# Fitting a nanobody to a response regulator from Paraburkholderia

The site on this Paraburkholderia response regulator poses a problem of mixed chemistry. Phenylalanine, methionine and leucine side chains lie among aspartates, glutamine and serine, so a binder has to cover nonpolar surface without leaving polar groups cut off from both water and partners.

The target, possibly one domain of the protein: METRILIADNDEKSLDGLNTLLTDLGYVVTVARTLDEALDLAARGAPHVAIVALSLAQDEPAAIVRQLRAAGGERAPLLIALAGWGESRHRDEALAAGFDVHLVRPVGLDQLMFILSMTGQ

The starting nanobody (VHH): DVQLVESGGGLVQAGGSLRLSCAASGFTNTISPMYWGRQAPGKGREWVSGISKDGDLIAYASSVKGRFTISRDNAKNTLYLQMNNLKPEDTALYYCAKLLGWNPRSLYWGQGTQVTVSS

Modelled complex:
């Protein structure tokens, strides 16, 4: 079974970089540039992992988590919050809101290997 | 000879606590991400928790958040899982795993330690 990854990010460099890297590693990648696109794709595609830039929310990470979990139905994806460099104070809020992992751009390969190994169980 | 040796399992009443350890030896590679998984009777193996090589990323399965705490001691090559407020549904064989390379599917698994939680 192929691992399906949703990337939701409005930063084109970040989006293109992650898309290329994950596709080259053999993952099925779907991309969204708005939260509405991300929610629609999550409901239709049932991703195993969702990487969501916090900049897409109006500073309400709990709302994003609630909407993604509602869209995912019986099996919620692994939810990864993706933040810009100056946004580290939002880490505790994102994790409390229900994101499983918090990452800061740019994402390192070792961080991706850690996360992806969990999904390959 | 590479080894992952889990210990600390046992029988405990619901609401109790256990601390699992996993000693790593014989690996020529440097410190890498490590994980706890578990397998309940009649079910597939599921992930429980993971910790990055430096401990800066930690993740938990939703069923154990707030009750389990993963940690590692890189000087001793040892991984830990503190399990509090144990429930009968936590009964499982608990496995330690270590990521060996750049392939995220290249996990080396230990033989496991049994945790049994009675009502």
């Amino acid at each position: 079974m192929e691992t399906r990854i949703l990337i939701a990010d409005n930063d084109e460099k970040s989006l293109d970089g992650l898309n290329t890297l994950l596709t080259d590693l053999g993952y099925v990648v779907t991309v969204a540039r708005t939260l509405d696109e991300a929610l629609d794709l999550a409901a239709r595609g049932a991703p195993h992992v969702a990487i969501v830039a916090l900049s897409l929310a109006q500073d309400e990470p709990a709302a994003i988590v609630r909407q993604l979990r509602a869209a995912g139905g019986e099996r919620a994806p692994l939810l990864i919050a993706l933040a810009g460099w100056g946004e580290s104070r939002h880490r505790d809020e994102a994790l409390a809101a229900g994101f499983d992992v918090h990452l800061v751009r740019p994402v390192g390969l070792d961080q991706l290997m850690f996360i992806l190994s969990m999904t390959g169980q | 000879d590479v080894q992952l040796v889990e210990s600390g399992g046992g029988l405990v009443q619901a609401g109790g606590s256990l601390r699992l350890s996993c000693a790593a030896s014989g690996f020529t590679n440097t410190i890498s991400p490590m994980y706890w998984g578990r397998q309940a009777p009649g079910k597939g193996r599921e992930w429980v928790s993971g910790i990055s090589k430096d401990g800066d990323l930690i993740a938990y399965a939703s069923s154990v958040k707030g009750r389990f705490t993963i940690s590692r001691d890189n000087a001793k090559n040892t991984l830990y899982l503190q399990m509090n407020n144990l429930k009968p549904e936590d009964t499982a064989l608990y496995y330690c795993a270590k990521l060996l390379g750049w392939n995220p599917r290249s996990l080396y698994w230990g033989q496991g330690t049994q945790v049994t939680v009675s009502s």

All structures and binding outcomes here come from computational prediction, and none is measured. Numbering runs sequentially along each chain and follows no antibody scheme. Each step mutates the incumbent, the best nanobody so far.

## Step 1: Pro33Glu/Ile51Gly

The nanobody's Pro33, in the CDR1 loop, rests on target Phe114, which Ile51 in CDR2 only grazes. Predicted affinity falls with the two mutations, and the starting design stays. The variant has no reliable pose. A carboxylate beside an aromatic ring may be costly, and glycine may loosen CDR2, but the effects cannot be separated.

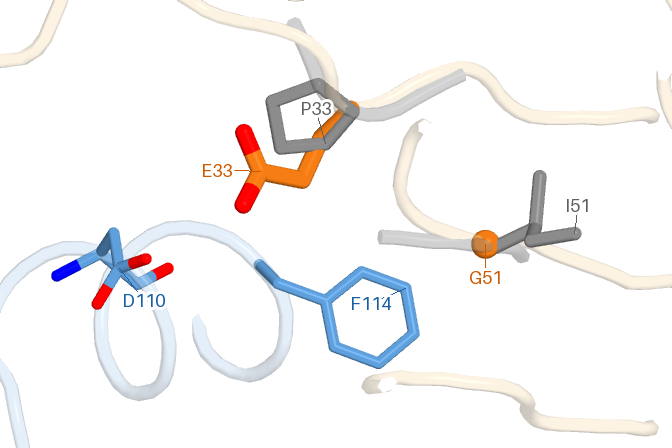
Pro33Glu/Ile51Gly laid onto the incumbent's pose, with old side chains in gray, new ones in orange, and target Asp110 and Phe114 in blue. Here and below, any dashes link polar atoms that lie close in one sampled model; the discussion ignores those that don't recur across predictions.

## Step 2: Trp102Arg/Leu107Phe

Both mutations are in CDR3, where Trp102 lies against target Leu109 and Leu107 brushes target Ser117. The pair brings a steep fall in predicted affinity and is discarded. No trustworthy complex emerges, so contacts cannot show whether the lost indole, the added charge or the bulkier residue 107 is responsible.

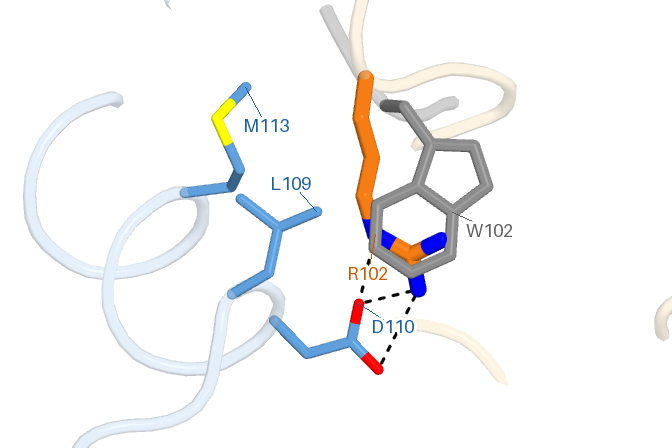
Trp102Arg beside target Leu109, Asp110 and Met113.

## Step 3: Ala59Trp

Ala59 in CDR2 touches target Met118. With tryptophan there, predicted affinity is about level, and the incumbent keeps alanine. The indole retains Met118 and also reaches target Asp100. There appears to be room for a large ring, although the cost of shielding an aspartate from water may offset the extra packing.

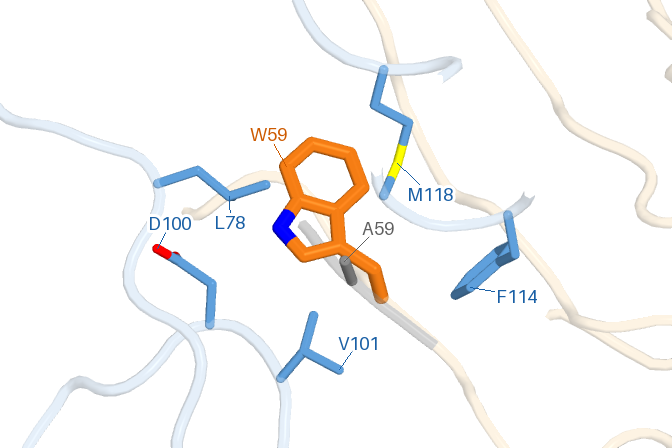
Ala59Trp among target Leu78, Asp100, Val101, Phe114 and Met118.

## Step 4: Leu57Trp/Pro104Ser

Leu57 in CDR2 nestles against target Leu103, Gln111 and Phe114. Pro104 in CDR3 covers target Met113, Leu116 and Ser117, and its backbone hydrogen-bonds to that serine. Predicted affinity falls sharply, so neither mutation is kept. The variant's placement is uncertain. Tryptophan may crowd a space suited to leucine, while serine gives up proline's rigidity and nonpolar surface.

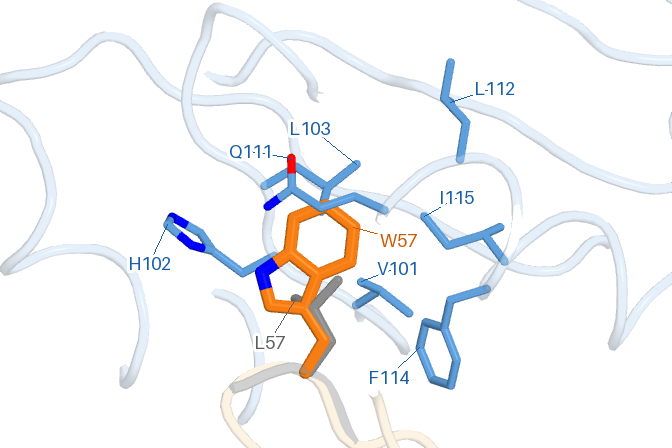
Leu57Trp laid onto the incumbent's pose, near target Val101, Leu103, Gln111 and Phe114.

## Step 5: Pro33Leu/Arg105Asp

Pro33 sits on target Phe114, while Arg105 in CDR3 makes glancing contact with target Thr3 and Tyr27. The result is a large fall in predicted affinity, leaving the incumbent in place. There is no dependable structure to inspect. Leucine preserves nonpolar character at position 33, so the cause could be its different shape, a freer backbone or the charge reversal at 105.

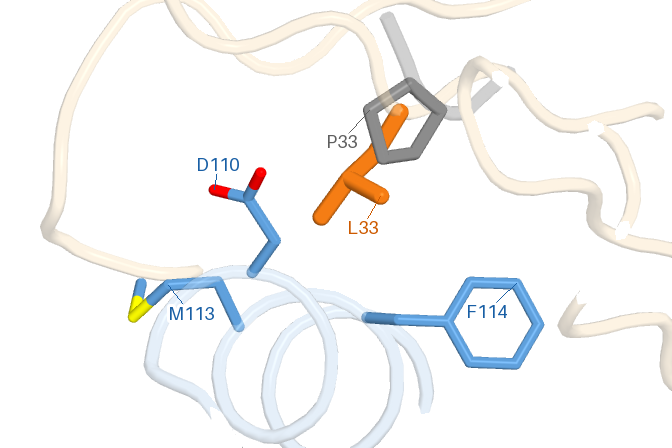
Pro33Leu with target Asp110, Met113 and Phe114.

## Step 6: Tyr35Ala

Tyr35 in CDR1 hydrogen-bonds to the backbone of target Phe114 and presses against target Phe114, Ser117 and Met118. Cutting it back to alanine makes predicted affinity fall steeply, and tyrosine stays. The nanobody no longer adopts a convincing pose. This single mutation ties the loss to position 35, probably because a methyl group replaces neither the ring's packing nor the hydroxyl's hydrogen bond.

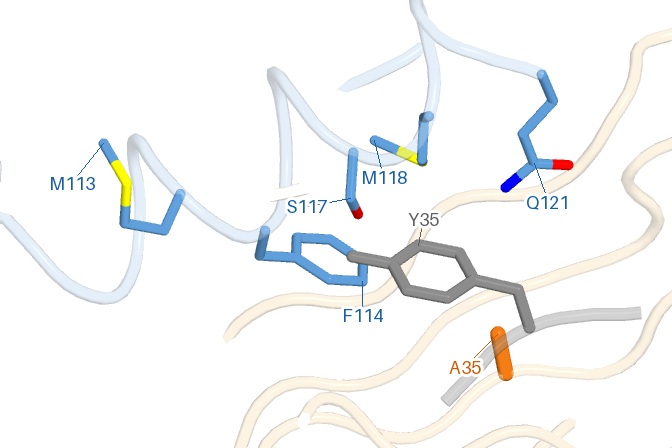
Tyr35Ala facing target Met113, Phe114, Ser117 and Met118.

## Step 7: Pro33Trp/Leu107Ser

Pro33 contacts target Phe114, and Leu107 is just within reach of target Ser117. Predicted affinity falls far below the incumbent's, and the pair is dropped. The binding mode is unresolved. An indole may be too large at position 33, or serine may remove support from CDR3.

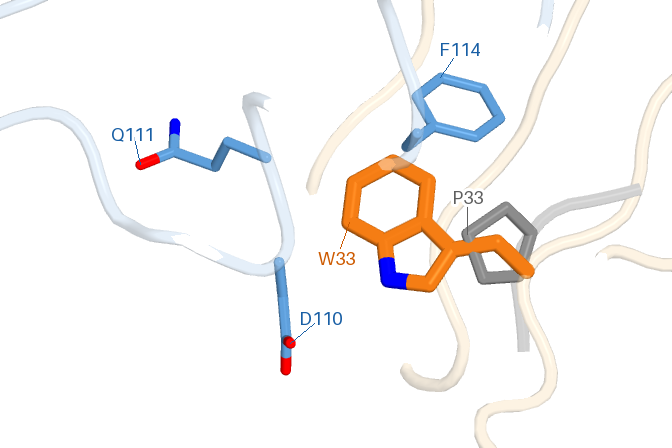
Pro33Trp near target Asp110, Gln111 and Phe114.

## Step 8: Leu57Tyr

Leu57 bridges Leu103 on a target strand and Gln111 and Phe114 on a target helix. Predicted affinity falls when tyrosine takes its place, so leucine remains. The new contacts cannot be assigned with confidence. A plausible reading is that a long, flat ring with a polar tip fits this junction less well than a branched aliphatic chain.

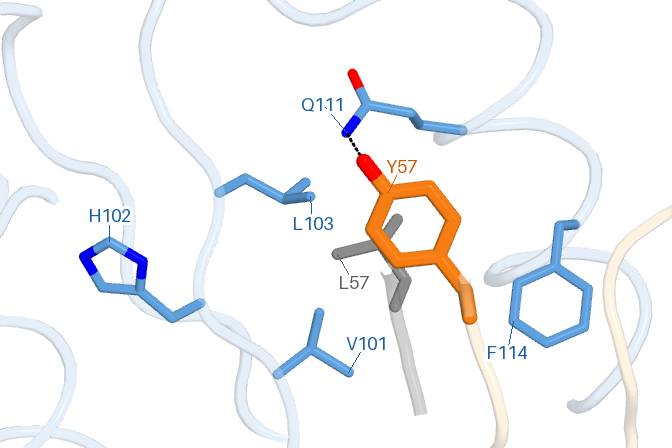
Leu57Tyr alongside target Val101, His102, Leu103, Gln111 and Phe114.

## Step 9: Ser52Ile/Trp102Pro

Ser52 in CDR2 skims target Phe114, and Trp102 leans on target Leu109. This combination lowers predicted affinity and is set aside. It yields no well-defined complex. Proline removes the indole and could distort CDR3, while the β-branched isoleucine could disturb CDR2, and either effect might hide a benefit from the other mutation.

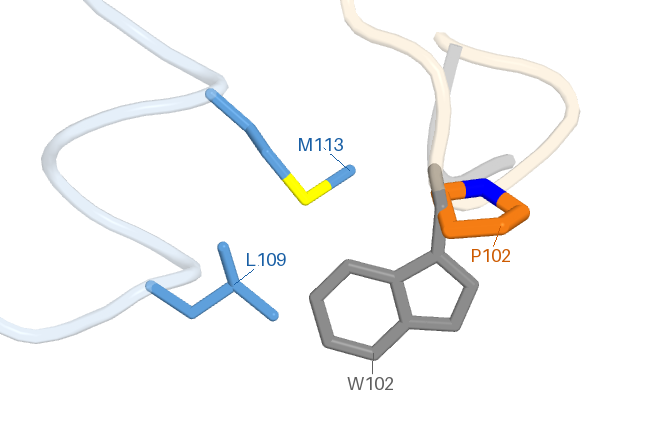
Trp102Pro next to target Leu109 and Met113.

## Step 10: Pro104Met/Arg105Phe

Pro104 lies across target Met113, Leu116 and Ser117, with its neighbor Arg105 lightly touching target Thr3 and Tyr27. A large fall in predicted affinity follows, and the incumbent holds. The variant cannot be placed reliably. Both new side chains offer nonpolar surface, but that may be of little use if the loop depends on proline for its shape.

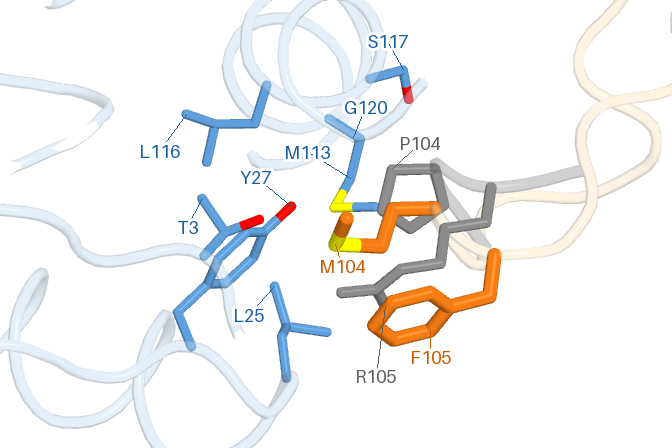
Pro104Met/Arg105Phe with target Thr3, Leu25, Tyr27, Met113, Leu116 and Ser117.

## Step 11: Tyr35Phe/Leu57Val

These mutations remove the Tyr35 hydroxyl, which bonds to the backbone of target Phe114, and shorten Leu57, which meets target Leu103, Gln111 and Phe114. Predicted affinity falls, and the starting design is still the incumbent. Without a credible pose, the lost hydrogen bond and the shorter reach are both possible causes. The fall is milder than with Tyr35Ala, suggesting that the ring has value of its own.

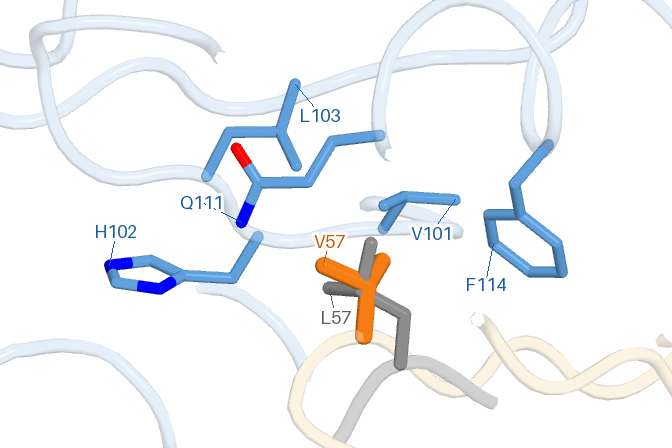
Leu57Val beside target Val101, His102, Leu103, Gln111 and Phe114.

## Step 12: Ala59Trp/Trp102Arg

Ala59 meets target Met118, and Trp102 rests against target Leu109. Predicted affinity rises, making this double mutant the incumbent. Trp59 covers target Asp100 and Met118 and now hydrogen-bonds to Asp100, while Arg102 only grazes target Leu25, Leu109 and Met113.

Because Ala59Trp alone is neutral, the gain depends on adding Arg102 in this background. Arginine's faint contacts do not explain it. Removing the CDR3 indole may let the nanobody settle so that Trp59 can form its hydrogen bond.

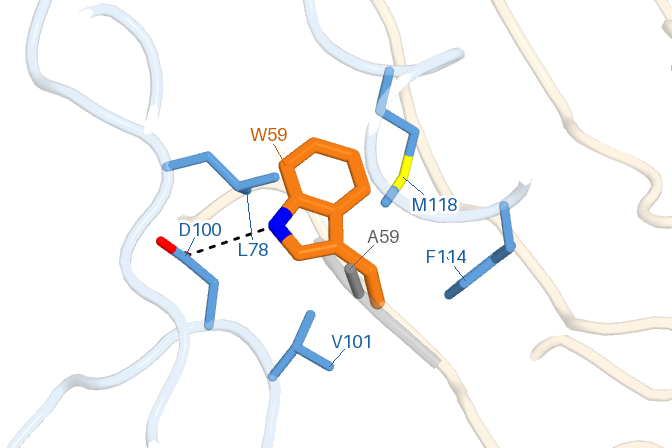
Ala59Trp with target Leu78, Asp100, Val101, Phe114 and Met118.

## Step 13: Ser52Leu

In the new incumbent, Ser52 lies against target Phe114. Leucine brings a rise in predicted affinity and is carried forward. It keeps that contact and extends to target Asp110 and Gln111, while the nanobody's Leu107 settles onto target Ser117.

Leucine probably fills space along the helix, covering the phenyl ring and the methylene groups of its polar neighbors. Isoleucine is part of a losing variant in step 9, but it differs in branching and comes with Trp102Pro.

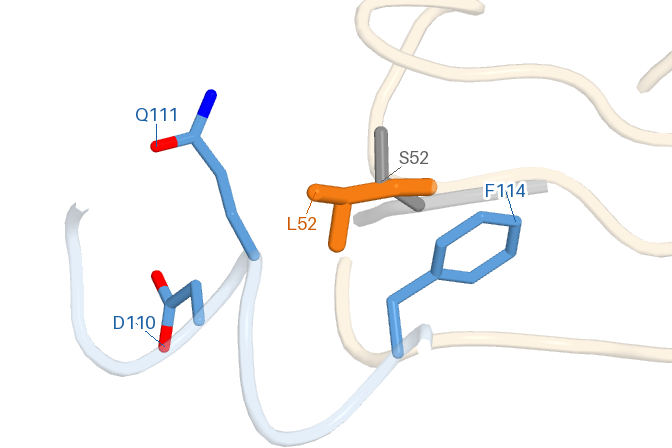
Ser52Leu facing target Asp110, Gln111 and Phe114.

## Step 14: Trp59Phe/Arg102Ser

Trp59 hydrogen-bonds to target Asp100 and contacts target Asp100, Phe114 and Met118, whereas Arg102 hardly reaches target Met113. Predicted affinity rises, and both mutations enter the incumbent.

Phe59 gives up the hydrogen bond but keeps the packing and adds Leu78 and Val101 on the target's strands. Ser102 is as marginal as arginine. The smaller ring may seat better in this largely nonpolar patch, though the paired change prevents crediting it alone.

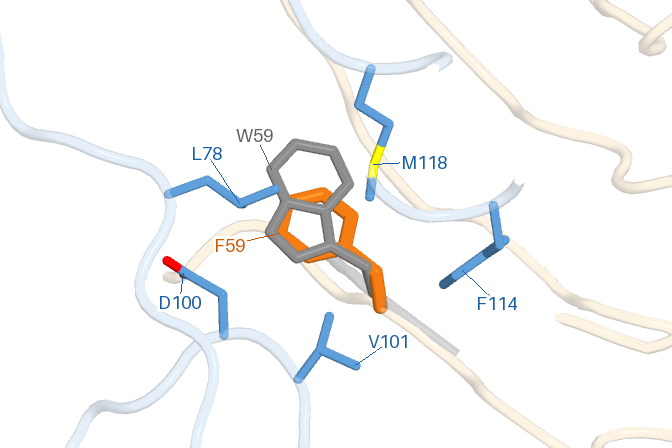
Trp59Phe among target Leu78, Asp100, Val101, Phe114 and Met118.

## Step 15: Pro104Arg

Pro104 still spans target Met113, Leu116 and Ser117, with a backbone hydrogen bond to Ser117. On mutation to arginine, predicted affinity falls sharply, so proline is retained.

Arg104 leaves those partners, hydrogen-bonding to the backbone of target Leu25 and to target Tyr27, against which it also lies. The nanobody's Leu57 gains target Ile115, but Tyr35 loses its packing against target Ser117. The new polar contacts apparently cannot repay the loss of a compact fit on the helix.

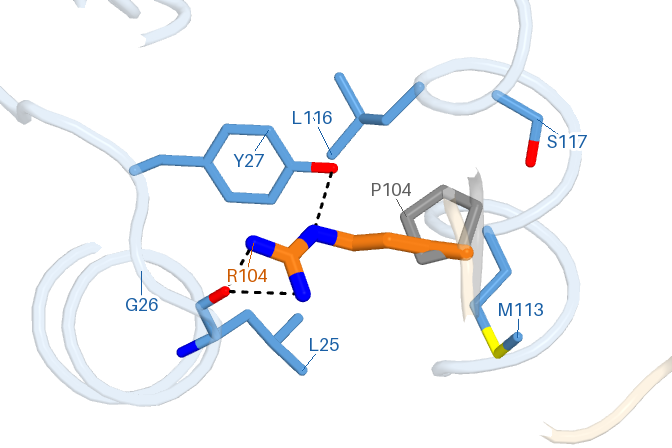
Pro104Arg with target Leu25, Tyr27, Met113, Leu116 and Ser117.

## Step 16: Ser102Trp

Ser102 has only a faint contact with target Met113. Restoring the original tryptophan raises predicted affinity, and this variant becomes the incumbent. The indole now lies on target Asp110 and Met113, whereas in the starting design it meets target Leu109.

Elsewhere, the nanobody's Lys53 gains packing against target Asp110, and its Lys65 hydrogen-bonds to the backbone of target Leu95. These gains seem to outweigh two costs: nanobody Asp56 approaches the like-charged target Asp110, and Pro104 loses its hydrogen bond to target Ser117. Since replacing Trp102 helps in step 12, its value probably depends on the surrounding design, including positions 52 and 59.

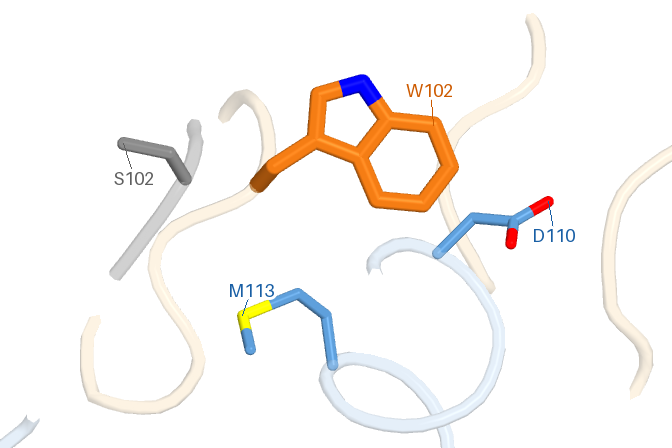
Ser102Trp beside target Asp110 and Met113.

## Step 17: Pro33Asp/Trp102Leu

Pro33 remains on target Phe114, and Trp102 covers target Asp110 and Met113. Predicted affinity falls by a wide margin, and neither mutation is adopted. The pose is too uncertain to interpret. Position 102 accommodates arginine and serine in earlier incumbents, so suspicion leans toward the aspartate, which would put charge beside the target's phenyl ring, but this step does not isolate it.

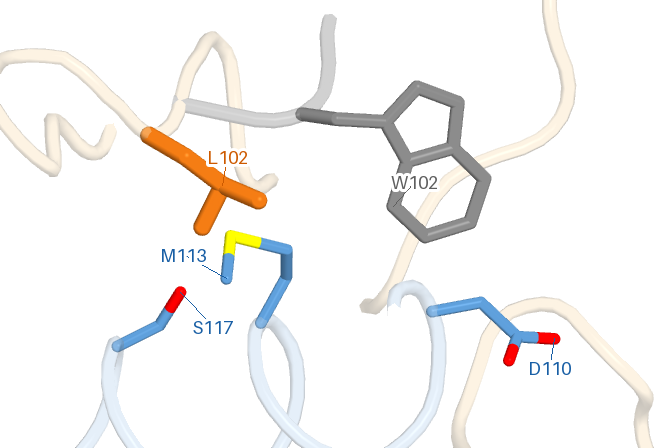
Trp102Leu laid onto the incumbent's pose, near target Asp110, Met113 and Ser117.

## The resulting design: Ser52Leu/Ala59Phe

The best design is the incumbent from step 16: DVQLVESGGGLVQAGGSLRLSCAASGFTNTISPMYWGRQAPGKGREWVSGILKDGDLIFYASSVKGRFTISRDNAKNTLYLQMNNLKPEDTALYYCAKLLGWNPRSLYWGQGTQVTVSS

Its predicted affinity is far above that of the start, and its interface is modelled with confidence. Only Ser52Leu and Ala59Phe, both in CDR2, remain as differences, because position 102 has returned to tryptophan.

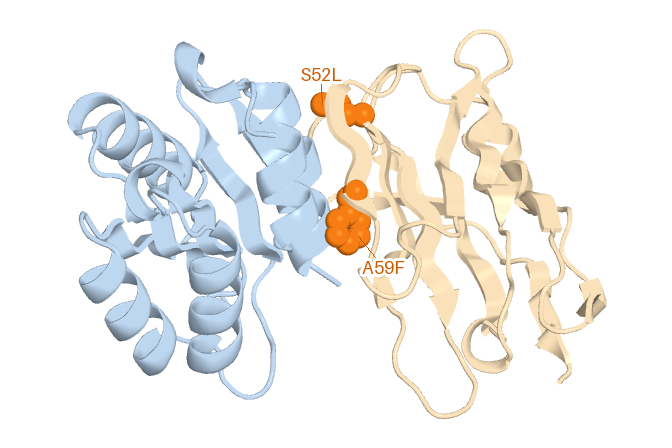
The whole final complex, with the target in pale blue, the nanobody in pale orange and the Ser52Leu/Ala59Phe side chains as orange spheres.

## What this target wants from a binder

The predictions favor close, mostly nonpolar coverage of the target helix around Phe114 and Met118. On the nanobody, that means tyrosine at 35 for packing and a hydrogen bond to the target backbone, leucine at 52 and 57, and phenylalanine at 59 to reach the neighboring strands. Framework Trp47 on target Met118 and a salt bridge from Lys53 to target Asp110 add to the modelled interface, though neither is tested by mutation.

In CDR3, the predictions favor compact proline at 104 against target Met113, Leu116 and Ser117, and tryptophan over serine at 102 once Leu52 and Phe59 are present. Pro33 in CDR1 also looks worth keeping, although every losing replacement comes with a second mutation.

The changes to avoid are stripping the ring from position 35, putting a large aromatic residue at 57, and trading the fit of Pro104 for hydrogen bonds at the edge of the site.